Designing a minibinder against a DUF4920 protein

The target is a DUF4920 domain-containing protein from Bacteroidota, possibly a single domain of it.

Target sequence: MKKILLTAIIAFGAFAINAQPPAGEAKPGDSYGEKVSADGALSLADFNKKLKNGGTYSGKIKGVVKESCATKGCWMTMELPDKTKMQIKFKDYGFFVPSAIVGKTVVLDGTARQKIVTVNELKHYAEDAKKSKAEIDAITKPETQVKFEADGVLVVS

Starting design: GEERRERRRERRQLERFEREMKPDFERRRRRARRQGGDDAYDRFMYQMEREMMRDMRERIRRLAQ

The two are predicted to dock like this:
């Protein structure tokens, strides 16, 4: 009877419940959240094109993790081909990632959207952050922001 | 039943997470104000921090219903 192996796989998939500390090495094959296979993932270039056409995307993407939350592993970022930063959050904050994931290539499965943040919105954020008048006045262009909510993460390299 | 117990556990976990992250975000913001630093990066971080805190509070509220 090989049911023990199947049970272990299911339990590993639910392991994201205890994603508080950023522990672990993020080795190829490690996963967080819902199970993700690597097949069918878009490159960041193709993903970026898909967002510009419709503003939203649901599916898989593959990219290199640039940064992660050092305190809890509760967010991470990727750099898109046009140099904008993509913010990645995890569904319901139900799982987090180890700090070792920075620099790794991962597949994310989830939902993303693009937002154009206007100059007025950016100035409002700067005012809330207590920036100086000179800093606020230097904000003259809108920003494109991309946000990805990941249901699952798979380390591929 | 079991669903209500699970919702209460999740709510408590999120409340703890909010308590732990809020001072960390505030310390980062105070440090950024003192040092100046990269303004674009500070805006990116502040927006993300605000959105995460809002999302956590909203989910906590929903789990209490």
């Amino acid at each position: 009877m090989k049911k023990i192996l199947l049970t272990a796989i299911i339990a590993f998939g639910a392991f994201a419940i205890n994603a508080q500390p950023p522990a672990g090495e993020a080795k190829p094959g490690d996963s967080y959240g819902e199970k993700v296979s690597a097949d069918g993932a878009l490159s960041l270039a193709d993903f970026n094109k898909k967002l510009k056409n419709g503003g939203t995307y649901s599916g898989k993407i593959k990219g290199v993790v640039k940064e992660s939350c050092a305190t809890k592993g509760c967010w991470m970022t990727m750099e898109l081909p046009d140099k904008t930063k993509m913010q990645i959050k995890f569904k319901d904050y139900g799982f987090f990632v180890p700090s070792a994931i920075v620099g790794k290539t991962v597949v994310l499965d989830g939902t993303a959207r693009q937002k154009i943040v206007t100059v007025n919105e950016l100035k409002h954020y700067a005012e809330d952050a207590k920036k100086s008048k000179a800093e606020i006045d230097a904000i003259t262009k809108p920003e494109t922001q991309v946000k990805f909510e990941a249901d699952g993460v798979l380390v591929v390299s | 039943g079991e669903e209500r117990r699970e919702r209460r556990r999740e709510r408590r976990q999120l409340e703890r997470f909010e308590r732990e992250m809020k001072p960390d975000f505030e310390r980062r913001r105070r440090r950024a104000r003192r040092q100046g630093g990269d303004d674009a990066y500070d805006r990116f971080m502040y927006q993300m921090e605000r959105e995460m805190m809002r999302d956590m509070r909203e989910r906590i509220r929903r789990l209490a219903q």

The binder has 65 residues and two helices. On the first, L14, F17 and M21 lie against target loops carrying T71, K72, C74, Y93 and F96. On the second, F44, M45, M48 and M52 cover target W75 and neighbouring strands, while salt bridges reach target residues including K89, D92 and K131.

All structures and all shifts in binding described here come from computation, and none has been checked by experiment. Each step changes binder residues in the parent sequence, meaning the best design so far, and is compared with it.

Step 1. What does R59K do on the second helix, where arginine forms a salt bridge with target D92? Prediction: by the model, the variant is about as likely to bind, and the parent sequence stays. Lysine keeps the bridge and rests against D92, so either positive side chain seems to serve.

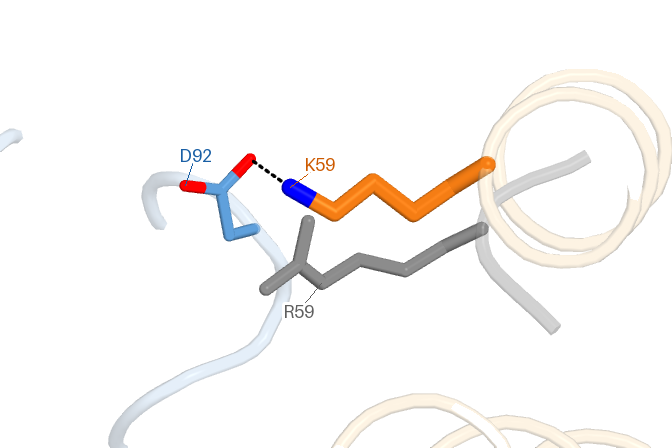
R59K beside target D92, with the old side chain gray, the new one orange and target residues blue. Each close-up shows one of several predicted models, with close polar atoms joined by dashes; the text counts only contacts that most of the models share.

Step 2. F44, on the second helix, rests on target strand residues T77, K85 and Q87. What follows from F44L? Prediction: the model finds binding less likely, and the change is dropped. No reliable bound arrangement emerges. Leucine is also hydrophobic, but probably cannot cover the strands as a flat ring does.

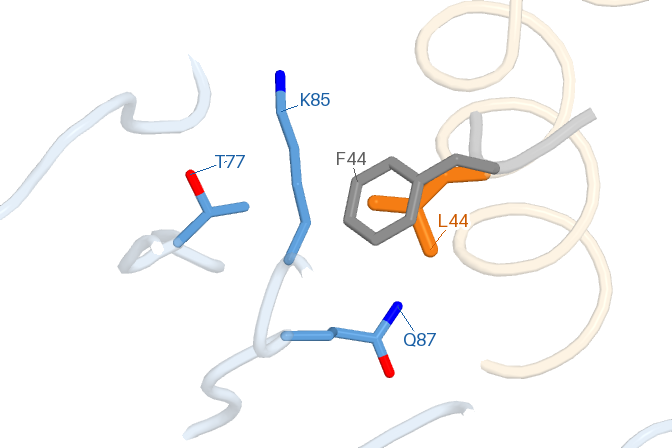
F44L with target T77, K85 and Q87.

Step 3. First-helix L14 lies against target Y93, and R59 pairs with target D92. How does L14F+R59K fare? Prediction: this pair is more likely to bind, by the model, and becomes the parent sequence. F14 only grazes D92 and Y93, and K59 has no lasting contact. Binder F44 trades target T77 for Q145 and gains a backbone hydrogen bond to Q87, while binder E51 pairs with target K89. Since R59K alone was neutral, L14F is the likelier cause, though its own contacts explain little.

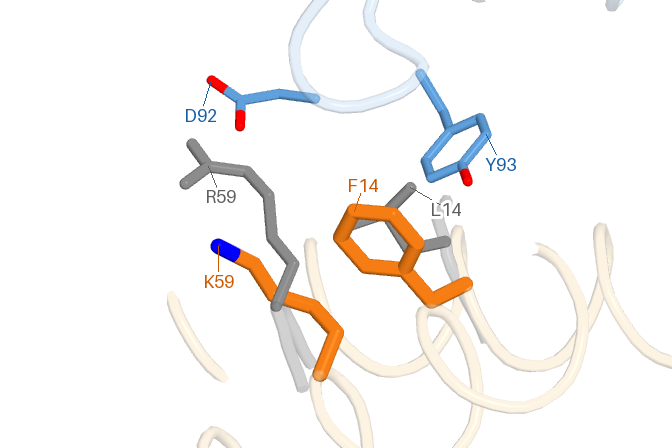
L14F+R59K with target D92 and Y93.

Step 4. Does R33K matter, given that this first-helix arginine now just brushes target A129? Prediction: the modelled chance of binding hardly moves, so the parent sequence is kept. Lysine finds no steady partner, suggesting that this position contributes little directly.

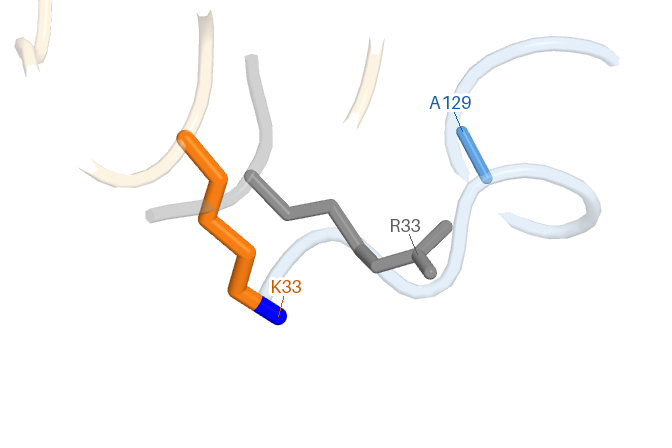
R33K near target A129.

Step 5. F44 now lies on target Q87, Q145 and K147, with its backbone hydrogen-bonded to Q87. What about F44V? Prediction: by the model, binding is far less likely, and F44 stays. The variant cannot be placed on the target with confidence. Valine is smaller than leucine and less suited to a helix, which may explain the steeper loss.

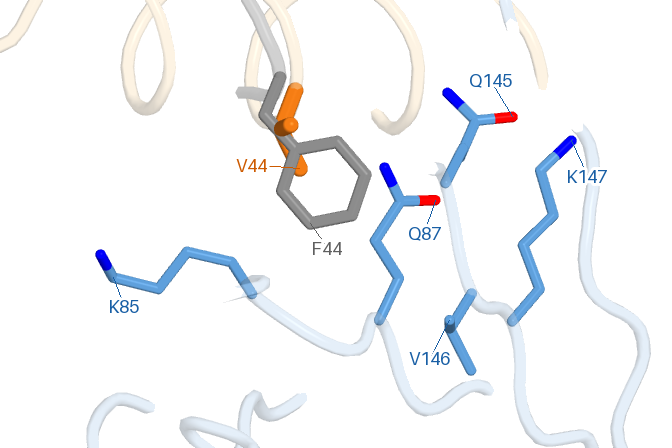
F44V with target K85, Q87, Q145, V146 and K147.

Step 6. First-helix P23 has no regular target contact, while second-helix M48 touches target W75 and Q87. What comes of P23A+M48F? Prediction: the model rates the pair more likely to bind, and both changes are carried forward. F48 spans target W75, T77, Q87 and K89, and A23 stays clear. The binder shifts, bringing its Q13 and F17 against target N18 and I17, while F44 loses its backbone hydrogen bond. The ring may fill the surface better and removing proline may steady the helix, but the effects cannot be separated.

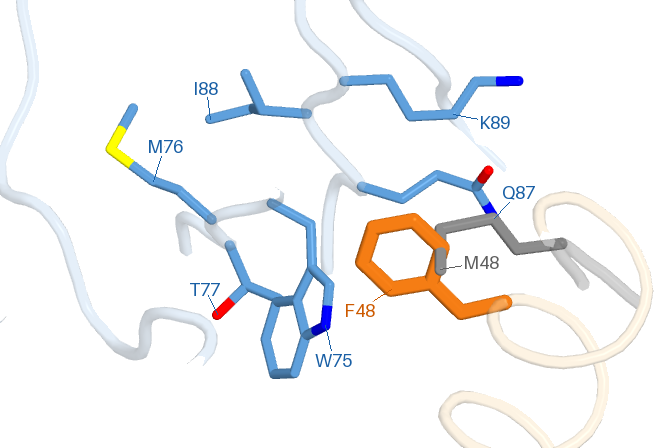
M48F with target W75, M76, T77, Q87, I88 and K89.

Step 7. Binder F14 now sits against I17 on a target helix. How does F14M compare? Prediction: it is less likely to bind, by the model, and is set aside. Methionine makes no lasting contact, and neighbouring binder Q13 lets go of target N18. A rigid ring seems to suit position 14 better than methionine or the original leucine.

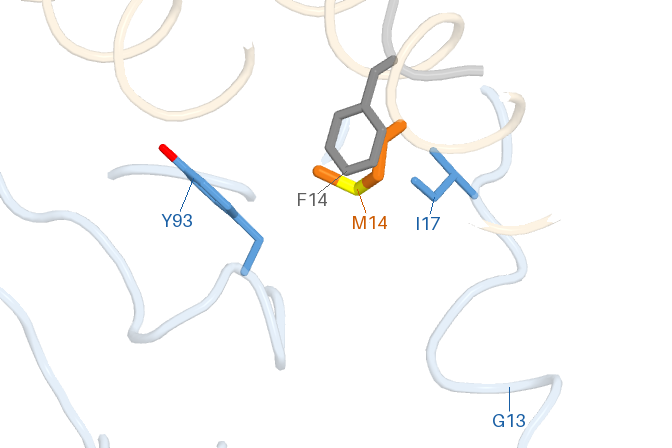
F14M with target G13, I17 and Y93.

Step 8. E51, on the second helix, leans on target K147 and forms a salt bridge with it. What happens with E51D? Prediction: binding becomes more likely in the model, giving a new parent sequence. Aspartate pairs with target K115 instead and hydrogen-bonds to Q87, although binder Q13 loses its hydrogen bond to target N18. The charge is unchanged, so the shorter reach probably fits these polar partners better.

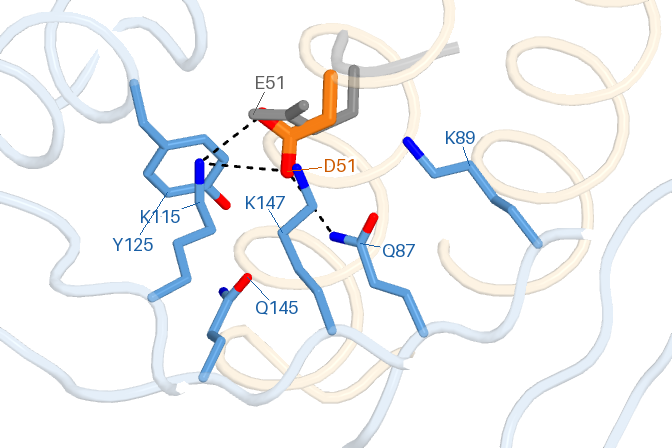
E51D with target Q87, K89, K115, Y125, Q145 and K147.

Step 9. On the first helix, D24 hydrogen-bonds to target T71. R28 pairs with target E67, hydrogen-bonds to the S68 backbone and lies on W75. What is the effect of D24L+R28W? Prediction: the pair is much less likely to bind, by the model, and is discarded. No dependable placement is found. Losing polar links to this target loop is a plausible cause, but this step cannot divide the blame.

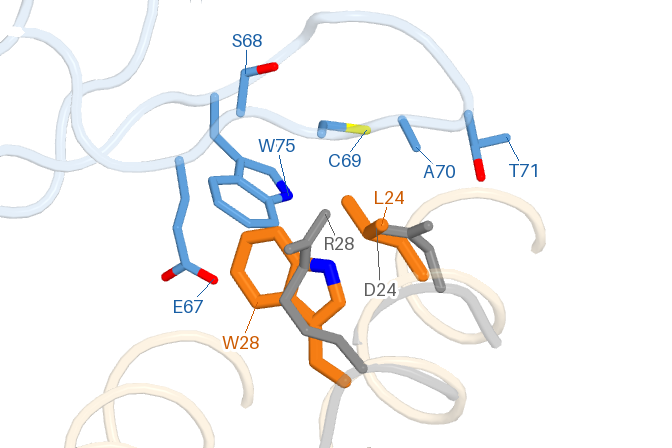
D24L+R28W, overlaid on the parent's pose, with target E67, S68, C69, A70, T71 and W75.

Step 10. First-helix R29 skims target Y125, and second-helix M45 rests on target W75. Where does R29L+M45L lead? Prediction: the model makes binding far less likely, and the parent sequence stands. L45 still meets W75, and L29 has no steady contact. Farther away, binder Q13, F14 and F17 lose their packing on target N18 and I17. The binder may sit differently, but neither change can be singled out.

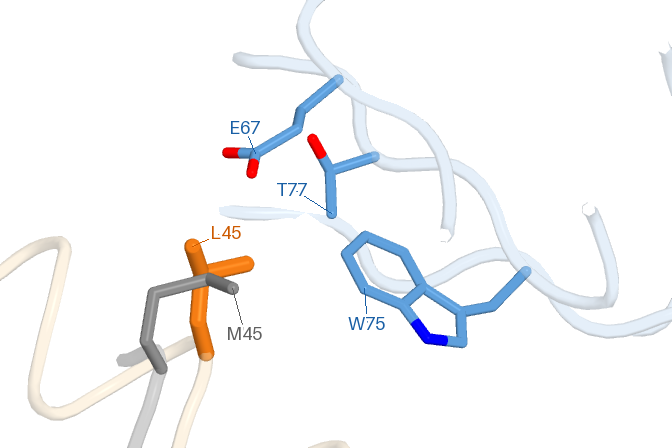
M45L with target E67, W75 and T77.

Step 11. E10, early in the first helix, has no consistent contact with the target. What does E10A bring? Prediction: by the model, the variant is more likely to bind, and it takes over as the parent sequence. Alanine lightly touches target I10. Binder Y41 gains contact with target K66 and a hydrogen bond to T77, and binder R28 settles against E67, while binder M21 leaves C69, T71 and K72. A small, helix-friendly residue may suit the hydrophobic neighbour better than a charge, though so faint a contact is only a partial explanation.

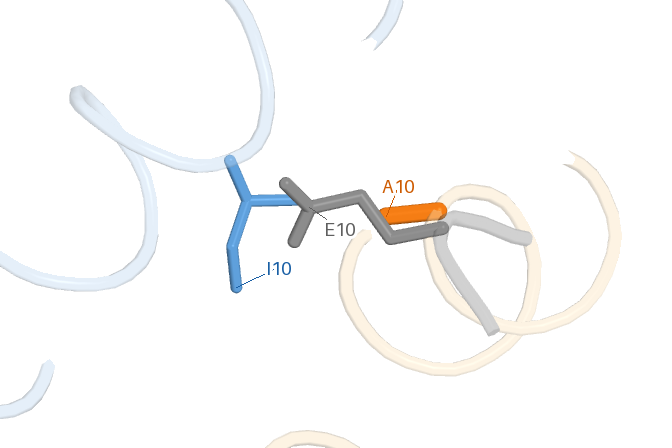
E10A near target I10.

Step 12. On the second helix, D42 grazes target Y125, while Y46 lies on target Y125 and D128 and hydrogen-bonds to D128. How does D42T+Y46W turn out? Prediction: binding is much less likely, according to the model, so neither change is kept. W46 touches the same residues without the hydrogen bond, T42 has no stable contact, and binder Y41 loses target K66 and T77. The missing tyrosine hydroxyl may matter, as may threonine's poorer fit in a helix.

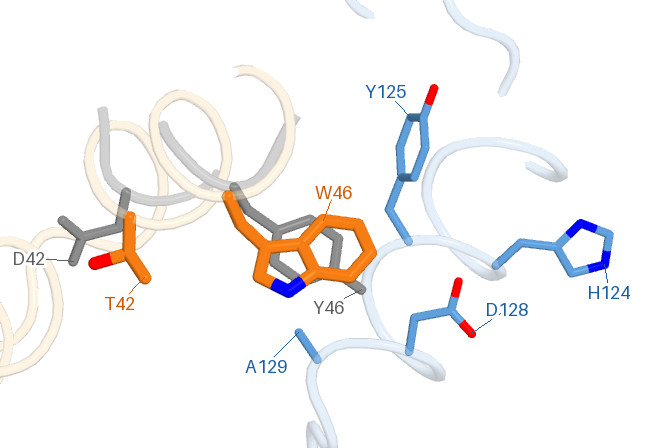
D42T+Y46W with target H124, Y125, D128 and A129.

Step 13. First-helix E20 forms a salt bridge with target K72, and R27 hydrogen-bonds to target T71. What results from E20L+R27N? Prediction: the model judges the pair less likely to bind, and the parent sequence remains. L20 only brushes target A19 and T71, and N27 holds no contact. The binder moves, losing its packing on target I17 and N18. The two polar links probably help position this helix, though their separate shares are unknown.

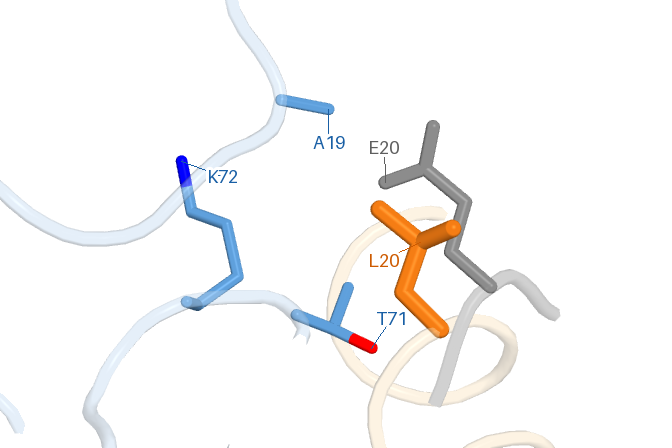
E20L with target A19, T71 and K72.

Step 14. Binder R28 lies against target E67 and W75 and forms a salt bridge with E67. What does R28W do alone? Prediction: it is far less likely to bind, by the model, and is not retained. Tryptophan touches and hydrogen-bonds to E67 but loses the salt bridge and W75. Binder D51 also loses its bridge to target K115. A hydrogen bond apparently cannot replace the charge pair, and this change may have been enough to account for step 9.

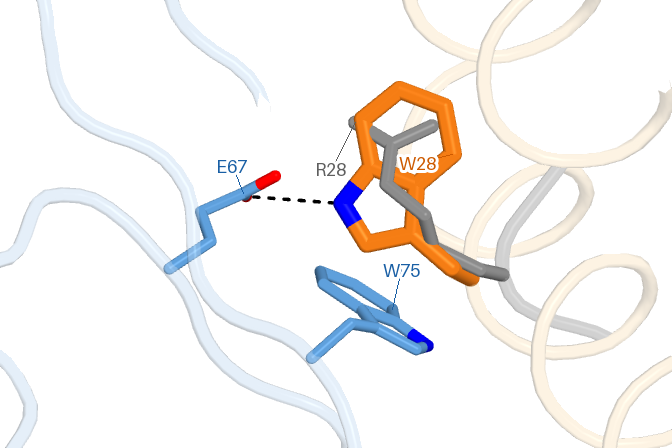
R28W with target E67 and W75.

Step 15. What about R28L, replacing the same arginine between target E67 and W75? Prediction: the modelled likelihood of binding falls sharply, and R28 stays. Leucine keeps W75 but leaves E67, and binder Y41 loses target K66 and T77. Both replacements remove the positive charge, which points to the salt bridge as the important feature.

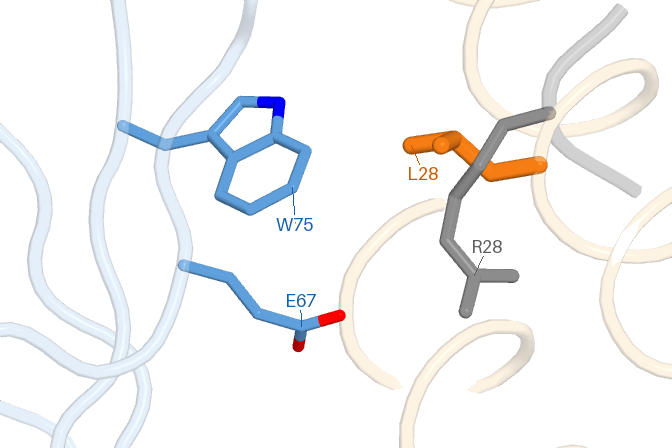
R28L with target E67 and W75.

Step 16. Q47, on the second helix, rests against V117 on a target strand. How does Q47D fare? Prediction: by the model, the variant is much less likely to bind, and the change is rejected. It yields no trustworthy bound structure. A short, charged side chain beside a valine, with target E121 nearby, is plausibly a poor substitute for neutral glutamine.

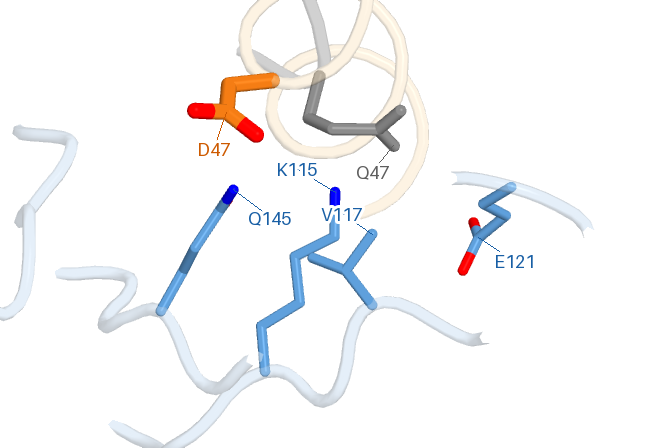
Q47D, overlaid on the parent's pose, with target K115, V117, E121 and Q145.

The best design comes from step 11 and carries E10A+L14F+P23A+M48F+E51D+R59K. By the model, it is far more likely to bind than the starting design, and its interface is predicted with confidence.

Final design: GEERRERRRARRQFERFEREMKADFERRRRRARRQGGDDAYDRFMYQFERDMMRDMREKIRRLAQ

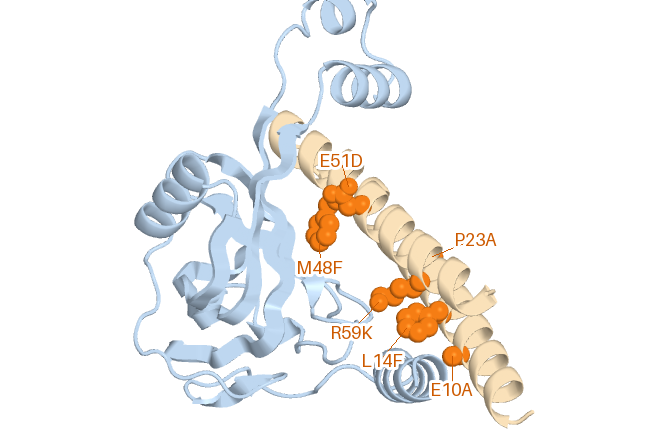
The final complex, with the target pale blue, the binder pale orange and side chains that differ from the start as orange spheres.

For this target, the predictions favor an aromatic centre with well-placed charges around it. Binder F44 covers the strands around target T77, K85 and Q87, and F48 extends that cover to W75 and K89, although F48 was tested only alongside A23. On the first helix, they favor phenylalanine at 14, against target I17, and alanine over glutamate at 10.

The favored charges are arginine at binder position 28, for target E67, and aspartate at 51, for target K115 and Q87. Position 47 does better with neutral glutamine beside target V117. Binder E20, D24, R27, M45 and Y46 are prudent to keep, though they were changed only in combinations. Positions 33 and 59 accept arginine or lysine. The predictions advise against smaller aliphatic residues at 44, methionine at 14, hydrophobic replacements at 28 and aspartate at 47.